# Mutating a nanobody against a KaiC-like protein

The target is a KaiC-like domain-containing protein from a Desulfurococcaceae archaeon.

Target sequence: MRVISDLRELMEVVYGRDVVLVVISRTGVPEARVLQKTLRRIEEKSRGLVTTVMFLSEELKNDTVTISLFFKGVEVVRQDGIFGNEKKDYEALKWTISSVLNSRGVETPF

Starting nanobody, numbered sequentially along the chain: QVQLVESGGGLVQAGGSLRLSCAASGSISGVLVMGWYRQAPGKQRELVAAILSGGGTLYADSVKGRFTLSRDNAKNTVYLQMNSLKPEDTAVYYCNVLKGREYWGQGTQVTVSS

The two are predicted to dock like this:
């Protein structure tokens, strides 16, 4: 899981990997800290299938955390906010990722 | 390929307003990032405002509350409404799109006189 603040780095990851889960947040938002743990677990349990990135910037207009799943450079899921519970958020994201990938013929290891 | 054409620059008195437009040659649906940078003489190009695919908007601290970024996907156009302009806003403004690769417009001059 990478923490970045540069838009060109975000582009390189999103377009350089088949499956990328992106969290976009202002610095210091409590939900982002929960998601750091959740993203690490997703990346580990997916055995590298899912690349996770957290884009943190103080320049963002509001405190809403946004989660996007990109498949081959295309955003296929967008979600605002989280439950705020690591286990619950992990299970919800795992289900969403598996559902989207399975519908595109990609098996998930979790 | 995406081609970007800026318009709306010009001369304006301090306190005035300008609206910049950036028309894209292709669909801007699904772009990762679209927005505006500016470069003043002798300075590095800096981010002014951007809209990310995830829905977040970024504004440089120096323009927050004065500039508003918006987009019209049907017209493949992004806009920068610039209000309460200051002499330090004087720069060439560039439209920028990240979609598979990075694309830049030719730039449009904004000059704010005191």
């Amino acid at each position: 899981m990478r923490v970045i603040s540069d838009l060109r780095e975000l582009m390189e990851v999103v377009y350089g990997r088949d499956v990328v889960l992106v969290v976009i947040s202002r610095t210091g938002v409590p939900e982002a800290r929960v998601l750091q743990k959740t993203l690490r677990r997703i990346e580990e349990k997916s055995r590298g299938l899912v690349t996770t990135v957290m884009f943190l910037s103080e320049e963002l207009k509001n405190d809403t955390v946004t989660i996007s799943l990109f498949f081959k450079g295309v955003e296929v899921v967008r979600q605002d906010g989280i439950f705020g519970n690591e286990k619950k958020d992990y299970e919800a994201l795992k289900w969403t990722i598996s559902s989207v990938l399975n519908s595109r013929g990609v098996e998930t290891p979790f | 390929q995406v081609q970007l054409v800026e318009s709306g620059g010009g001369l304006v008195q301090a306190g005035g307003s300008l609206r910049l437009s950036c028309a894209a040659s292709g669909s801007i649906s699904g772009v990762l990032v679209m927005g505006w940078y500016r470069q003043a003489p002798g300075k590095q190009r800096e981010l002014v405002a951007a809209i990310l695919s995830g829905g977040g908007t970024l504004y440089a601290d120096s323009v927050k509350g004065r500039f508003t970024l918006s987009r019209d996907n049907a017209k493949n156009t992004v806009y920068l409404q610039m209000n309460s302009l200051k002499p330090e806003d004087t720069a060439v403004y560039y439209c920028n799109v990240l979609k598979g690769r990075e694309y830049w417009g030719q730039g449009t001059q904004v000059t704010v006189s005191s």

Every structure and outcome here is a computer prediction, with nothing measured in a lab.

## Step 1: Y59F

This mutation removes the hydroxyl from the binder's Tyr59 in CDR2. The starting design has no reliable placement on the target, so there are no contacts to read. With Y59F, the binder is predicted to grip the target about the same. Its placement stays uncertain, and the starting sequence remains the working design.

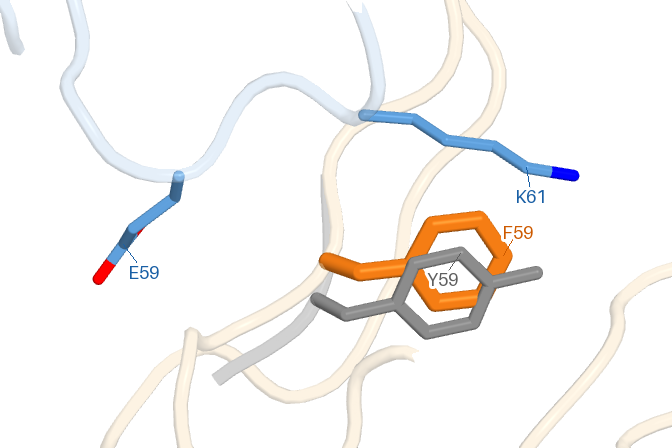
Y59F beside target Glu59 and Lys61, with the old side chain in gray, the new one in orange and target residues in blue. Dashes in these pictures mark polar contacts in a single prediction; the discussion ignores those that don't recur across predictions.

## Step 2: L32P

Leu32 in CDR1, whose partners are likewise unknown, becomes proline. If the binder undergoes L32P, its complex with the target is expected to form less readily. There is no trustworthy pose to explain why, though proline may distort the loop by restricting its backbone. Leucine stays.

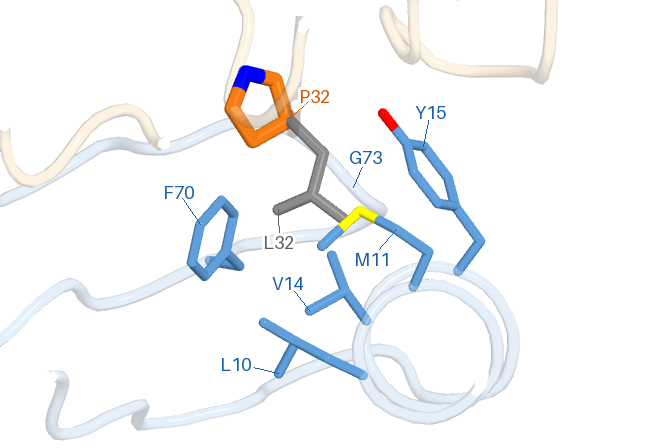
L32P with target Leu10, Met11, Val14, Tyr15 and Phe70.

## Step 3: E102N

Glu102 in CDR3, also without assignable contacts, becomes a shorter, neutral asparagine. For the E102N variant, the interface is predicted to bind worse. The complex is still too uncertain to tell whether charge or length matters, and the mutation is dropped.

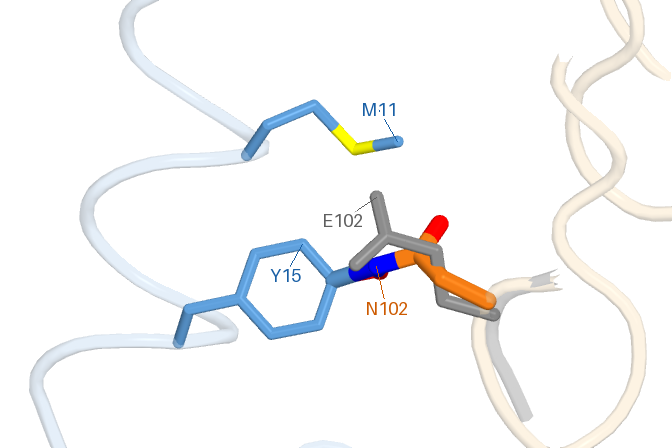
E102N near target Met11 and Tyr15, with the old binder overlaid on the new pose.

## Step 4: G56N

Gly56 in CDR2, with no known partner, gains a small polar side chain. The way I read the prediction, G56N is a large gain for binding, and it enters the working design.

The nanobody now has a well-defined pose. Asn56 rests against target Leu60 and Asn62 and hydrogen-bonds to the backbone of Lys61 and Asn62. An amide can both donate and accept hydrogen bonds, which probably lets it fasten CDR2 to the exposed backbone of this target loop.

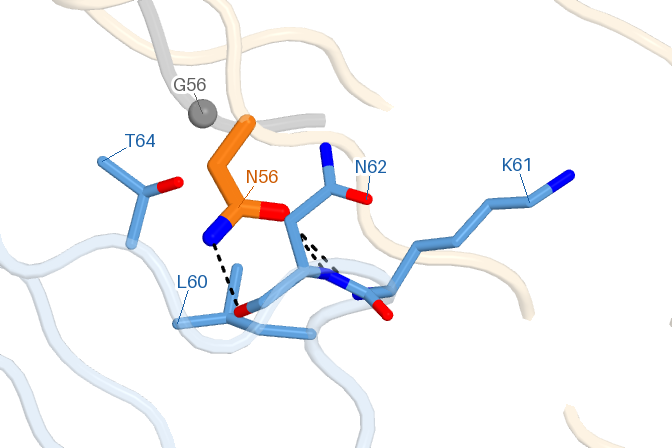
G56N with target Leu60, Lys61, Asn62 and Thr64.

## Step 5: N56I+G100E

Asn56, which holds that target loop, becomes isoleucine. Gly100 in CDR3, whose backbone hydrogen-bonds to target Tyr15, becomes glutamate. Swapping in N56I+G100E is predicted to leave a far weaker binder, so neither is kept.

The pose is no longer reliable. Isoleucine cannot reproduce the amide's hydrogen bonds, and glutamate adds bulk and charge where there was no side chain. Either could be responsible.

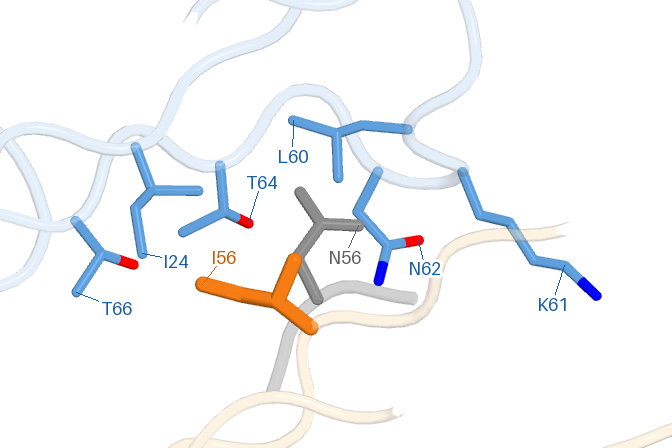
N56I overlaid on the earlier pose, near target Leu60, Lys61, Asn62 and Thr64.

## Step 6: L32F+A50F

In the working design, Leu32 sits among target Leu10, Met11, Val14, Tyr15 and Phe70, while Ala50 in CDR2 just grazes target Leu7. Both become phenylalanine. With L32F+A50F, the modelled association seems to deteriorate sharply.

No dependable placement remains, and the pair is discarded. Phenylalanine suits a hydrophobic surface chemically, so I suspect that one or both rings are too large.

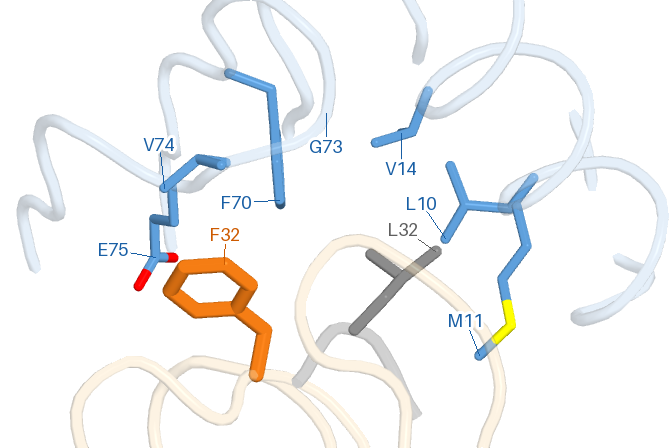
L32F with target Leu10, Met11, Val14 and Phe70.

## Step 7: A50M

Here Ala50, at the edge of target Leu7, changes alone to a long, flexible methionine. With A50M, the binder is predicted to grip the target far worse, and its pose becomes uncertain. The likely lesson is that a light contact need not mean spare room, even for an adaptable side chain. Alanine stays.

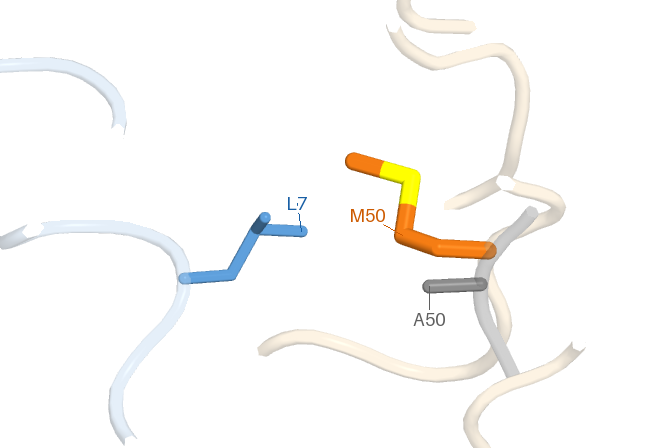
A50M beside target Leu7.

## Step 8: G54L+N56L

Two CDR2 residues become leucine: Gly54, which brushes target Thr66 and Arg78, and Asn56, which bonds to the backbone of target Lys61 and Asn62. If the binder undergoes G54L+N56L, the complex is expected to form much less readily.

The new contacts cannot be trusted, and the pair is dropped. As in step 5, losing the amide is a plausible cause, but leucine at 54 could also crowd the interface or strain the turn.

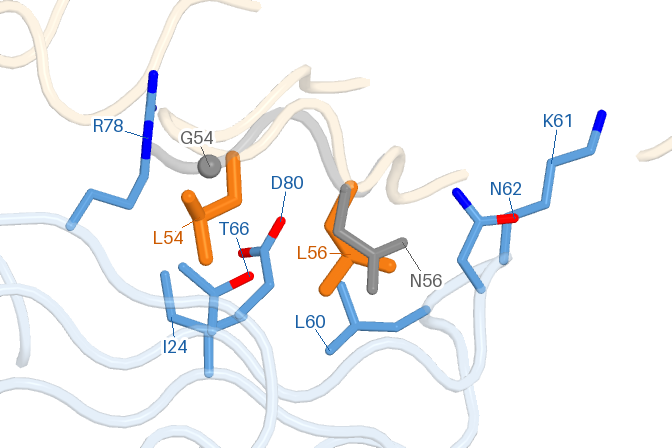
G54L+N56L overlaid on the earlier pose, with target Leu60, Lys61, Asn62, Thr66 and Arg78.

## Step 9: L58A+K99R

Leu58 in CDR2, lying against target Phe55, Glu59 and Leu60, is trimmed to alanine. Lys99 in CDR3, in marginal contact with target Tyr15, becomes arginine. For this variant, the interface is computed to bind far worse, and the working design is unchanged.

The nanobody has no clear placement. I would suspect the loss of leucine's hydrophobic surface first, although the two mutations are not separated.

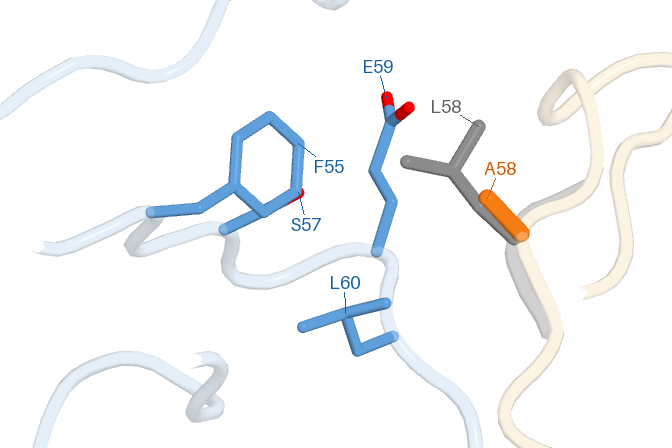
L58A overlaid on the earlier pose, with target Phe55, Ser57, Glu59 and Leu60.

## Step 10: G100V

Gly100, with its backbone hydrogen bond to target Tyr15, changes alone to valine. As I see it, G100V is a large predicted loss for binding, and no credible pose survives. Glycine permits backbone angles and close approaches that a branched residue resists, and CDR3 may depend on that freedom. Glycine is retained.

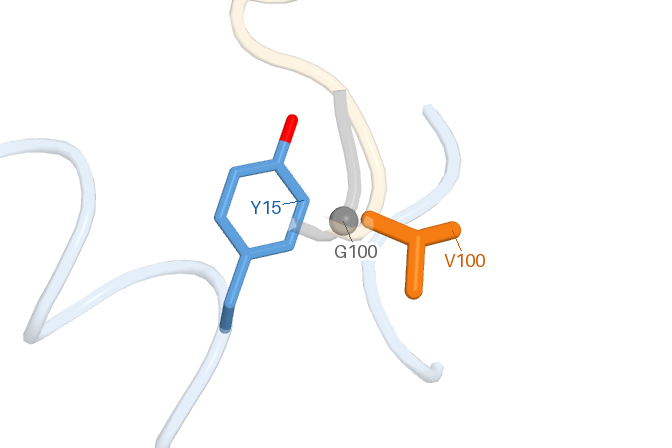
G100V beside target Tyr15.

## Step 11: V33I+A50Y

Val33 in CDR1 leans on target Leu7, which Ala50 only just reaches. They grow to isoleucine and tyrosine. Swapping in V33I+A50Y is expected to leave a much weaker binder, so both are set aside.

The pose again becomes unreliable. Crowding around target Leu7 would fit all three larger residues tried at binder position 50, though Ile33 may contribute here.

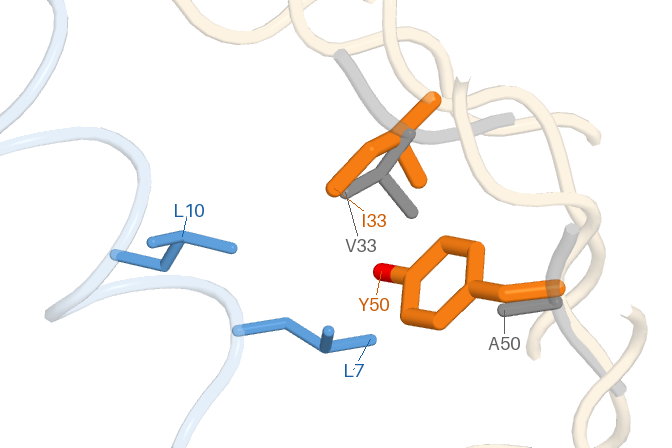
V33I+A50Y overlaid on the earlier pose, with target Leu7 and Leu10.

## Step 12: S53T

Ser53 in CDR2 hydrogen-bonds to target Glu75. Threonine keeps the hydroxyl and adds a methyl group. With S53T, the predicted association seems to improve, and the working design now carries S53T+G56N.

Thr53 keeps the bond to Glu75, adds one to target Arg78 and touches target Phe70. These strands present charged groups beside an aromatic ring, and threonine probably suits them by offering a little nonpolar surface along with a more firmly oriented hydroxyl.

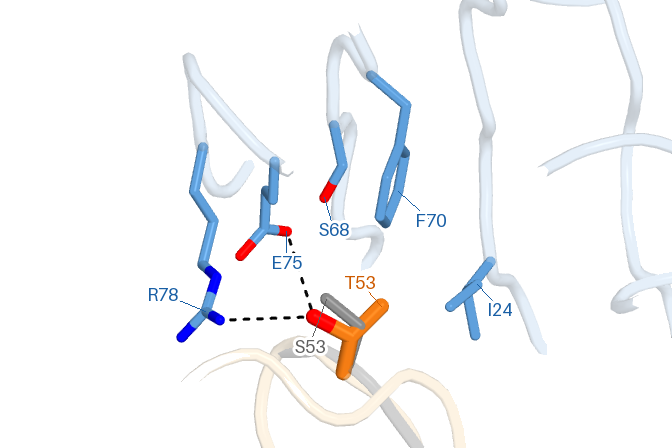
S53T with target Phe70, Glu75 and Arg78.

## Step 13: T57G+L58R

Thr57, which shares a backbone-to-backbone hydrogen bond with target Lys61, becomes glycine. Leu58, now against target Glu59 and Leu60, becomes arginine. With T57G+L58R, the binder's predicted grip is far worse, and the pair is rejected.

One might expect arginine to pair with Glu59, but no reliable pose emerges. Glycine may loosen the bonded backbone, or position 58 may need a hydrophobic side chain, which would also fit step 9.

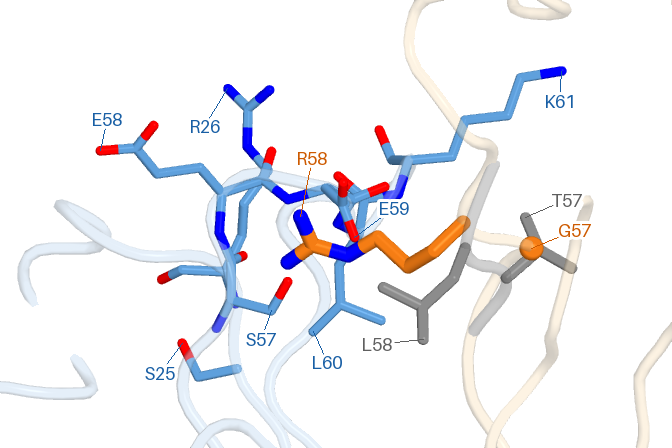
T57G+L58R overlaid on the earlier pose, with target Glu59, Leu60 and Lys61.

## Step 14: V33L

Val33, in contact with target Leu7, lengthens to leucine. If the binder undergoes V33L, the complex is predicted to form less readily, so valine stays.

Leu33 still meets Leu7, but binder Leu32 loses target Met11, and binder Leu52 loses target Leu7 and Leu60. A salt bridge appears between binder Lys64 and target Glu59. The longer side chain seems to shift the nanobody, costing more in packing than the bridge returns.

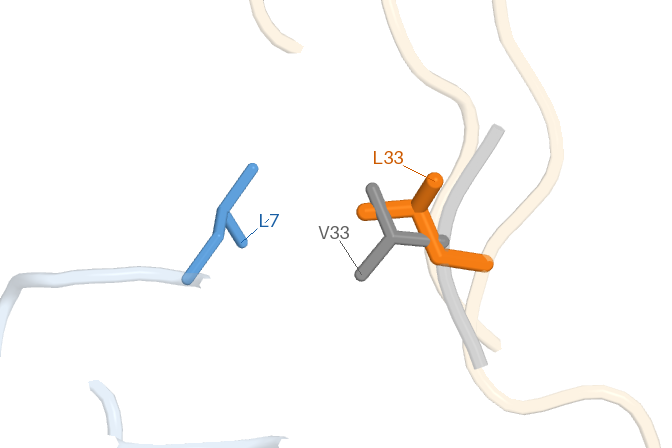
V33L beside target Leu7.

## Step 15: L98F+E102Q

In CDR3, Leu98 contacts target Leu7 and Met11, while Glu102 touches Met11 and forms a salt bridge with target Arg8. They become phenylalanine and glutamine. For the L98F+E102Q variant, the interface is predicted to bind better, and both join the working design.

Phe98 lies along the target helix on Met11, Val14 and Tyr15. Gln102 keeps Met11 but gives up the salt bridge. Elsewhere, binder Gly30 gains a backbone hydrogen bond with target Glu75, Val33 reaches target Met11, and Lys64 pairs with target Glu59. Binder Leu32 and Gly100 lose their links to target Tyr15, and Leu52 leaves target Leu60.

The broad ring may cover the helix's hydrophobic face better, but with two mutations and so much rearrangement, neither can take the credit alone.

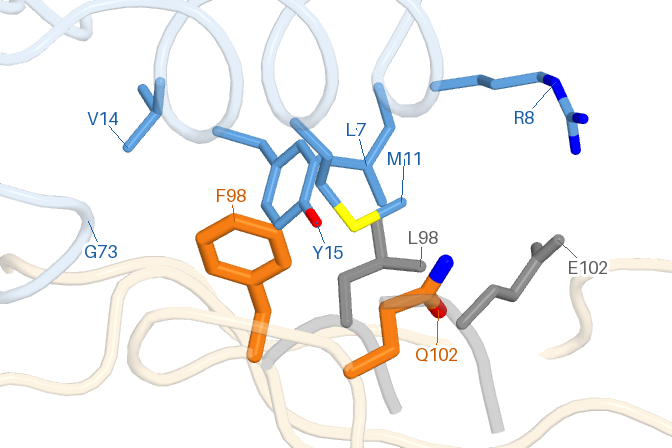
L98F+E102Q with target Leu7, Arg8, Met11, Val14 and Tyr15.

## Step 16: F98Y+K99R

Phe98, on target Met11, Val14 and Tyr15, gains a hydroxyl. Lys99, now resting on target Val74, becomes arginine. To my eye, F98Y+K99R is a large loss for predicted binding, and it is not carried forward.

Tyr98 keeps Met11 and Tyr15 and hydrogen-bonds to the Tyr15 backbone, but loses Val14. Arg99 still touches Val74, while binder Gln102 leaves Met11. The hydroxyl may pull the ring off its hydrophobic seat. However, K99R also features in the large loss at step 9, so arginine could be to blame.

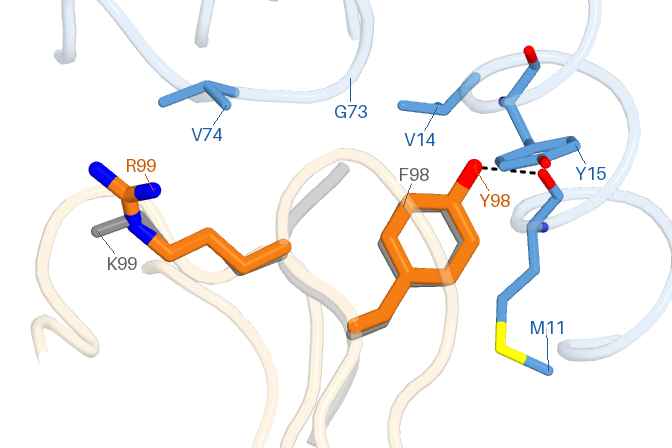
F98Y+K99R with target Met11, Val14, Tyr15 and Val74.

## Step 17: T53I

Thr53, hydrogen-bonded to target Glu75 and Arg78, becomes isoleucine, which is similarly branched but nonpolar. Swapping in T53I is predicted to leave a weaker binder, so threonine stays.

Ile53 contacts target Phe70, Glu75 and Arg78 but makes neither hydrogen bond. Together with step 12, this suggests that packing alone cannot replace a hydroxyl beside these charged residues.

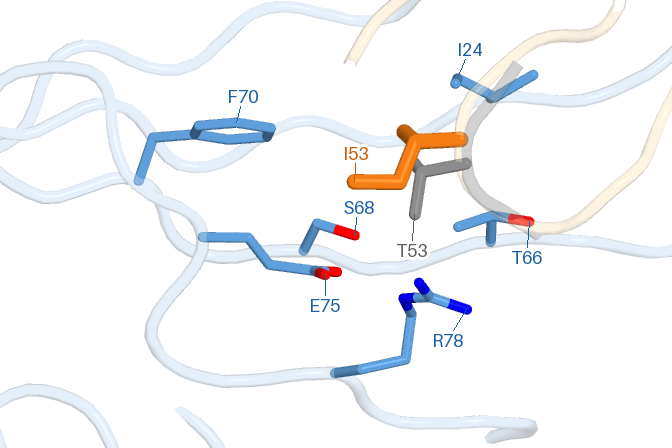
T53I among target Phe70, Glu75 and Arg78.

## Step 18: V33L

The same mutation as in step 14 now meets a working design containing L98F+E102Q, where Val33 touches both target Leu7 and Met11. With V33L, the computed association seems to hold, and the working design keeps valine.

Leu33 has the same two partners, and the neighbouring contacts survive this time. The rearranged interface apparently accommodates the extra carbon without benefiting from it, so a mutation's effect can depend on its background.

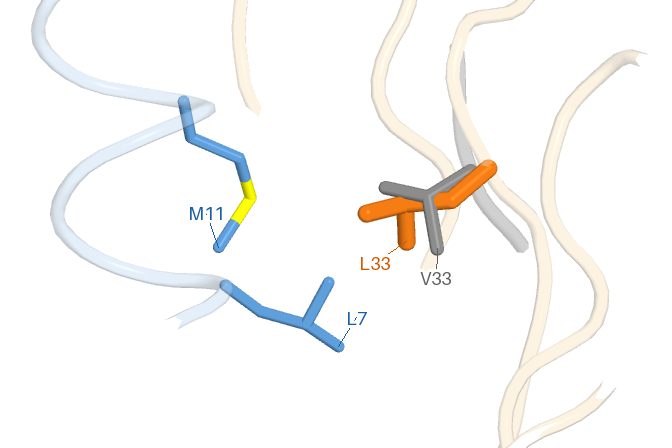
V33L with target Leu7 and Met11.

## Step 19: L32Y

Leu32, nestled among target Leu10, Met11, Val14 and Phe70, becomes tyrosine. With L32Y, the binder is predicted to grip the target far worse, and leucine is kept.

The pose is too uncertain to give new contacts. A rigid ring with a polar tip probably fits this hydrophobic pocket poorly. A need for leucine's size and shape would also agree with the proline and phenylalanine variants.

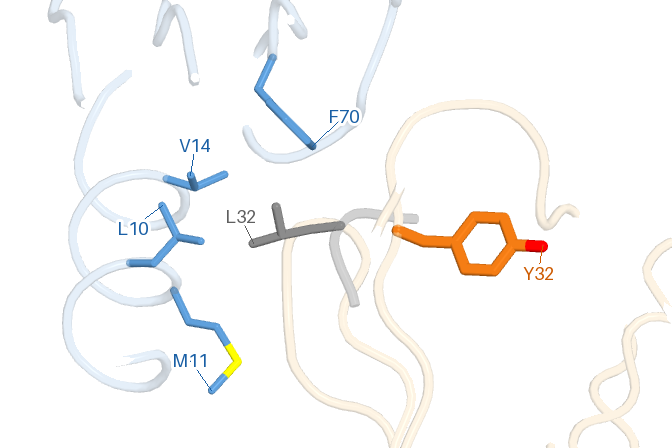
L32Y overlaid on the earlier pose, with target Leu10, Met11, Val14 and Phe70.

## The resulting design: S53T+G56N+L98F+E102Q

The best design overall is the one from step 15. It has a confidently modelled interface and is predicted to bind far better than the start.

Final sequence: QVQLVESGGGLVQAGGSLRLSCAASGSISGVLVMGWYRQAPGKQRELVAAILTGGNTLYADSVKGRFTLSRDNAKNTVYLQMNSLKPEDTAVYYCNVFKGRQYWGQGTQVTVSS

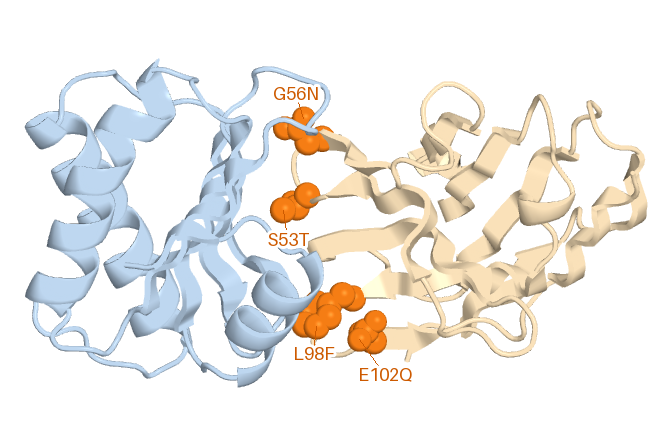
The whole final complex, with the target in pale blue, the binder in pale orange and side chains that differ from the start as orange spheres.

## What this target wants from a binder

The predictions favor hydrophobic cover for the target's helical face of Leu7, Leu10, Met11, Val14 and Tyr15. The binder supplies aliphatic Leu32, Val33 and framework Leu47, plus aromatic Phe98, which is favored in combination with neutral Gln102.

Along the target's strands and loops, they favor small polar side chains in CDR2: Thr53 offers a hydroxyl to target Glu75 and Arg78, and Asn56, the largest gain, offers an amide to the backbone of target Lys61 and Asn62. Binder Leu52 and Leu58 add nonpolar packing around target Phe55, Lys64 pairs with target Glu59, and Gly30 and Gly100 bond to the target backbone at Glu75 and Gly73.

The predictions argue against bulk at binder positions 50 and 100, proline or tyrosine at 32, and losing the hydroxyl at 53. Phenylalanine at 32, hydrophobic residues at 56, replacing Leu58, and F98Y or K99R also look risky, though that evidence comes only from paired mutations.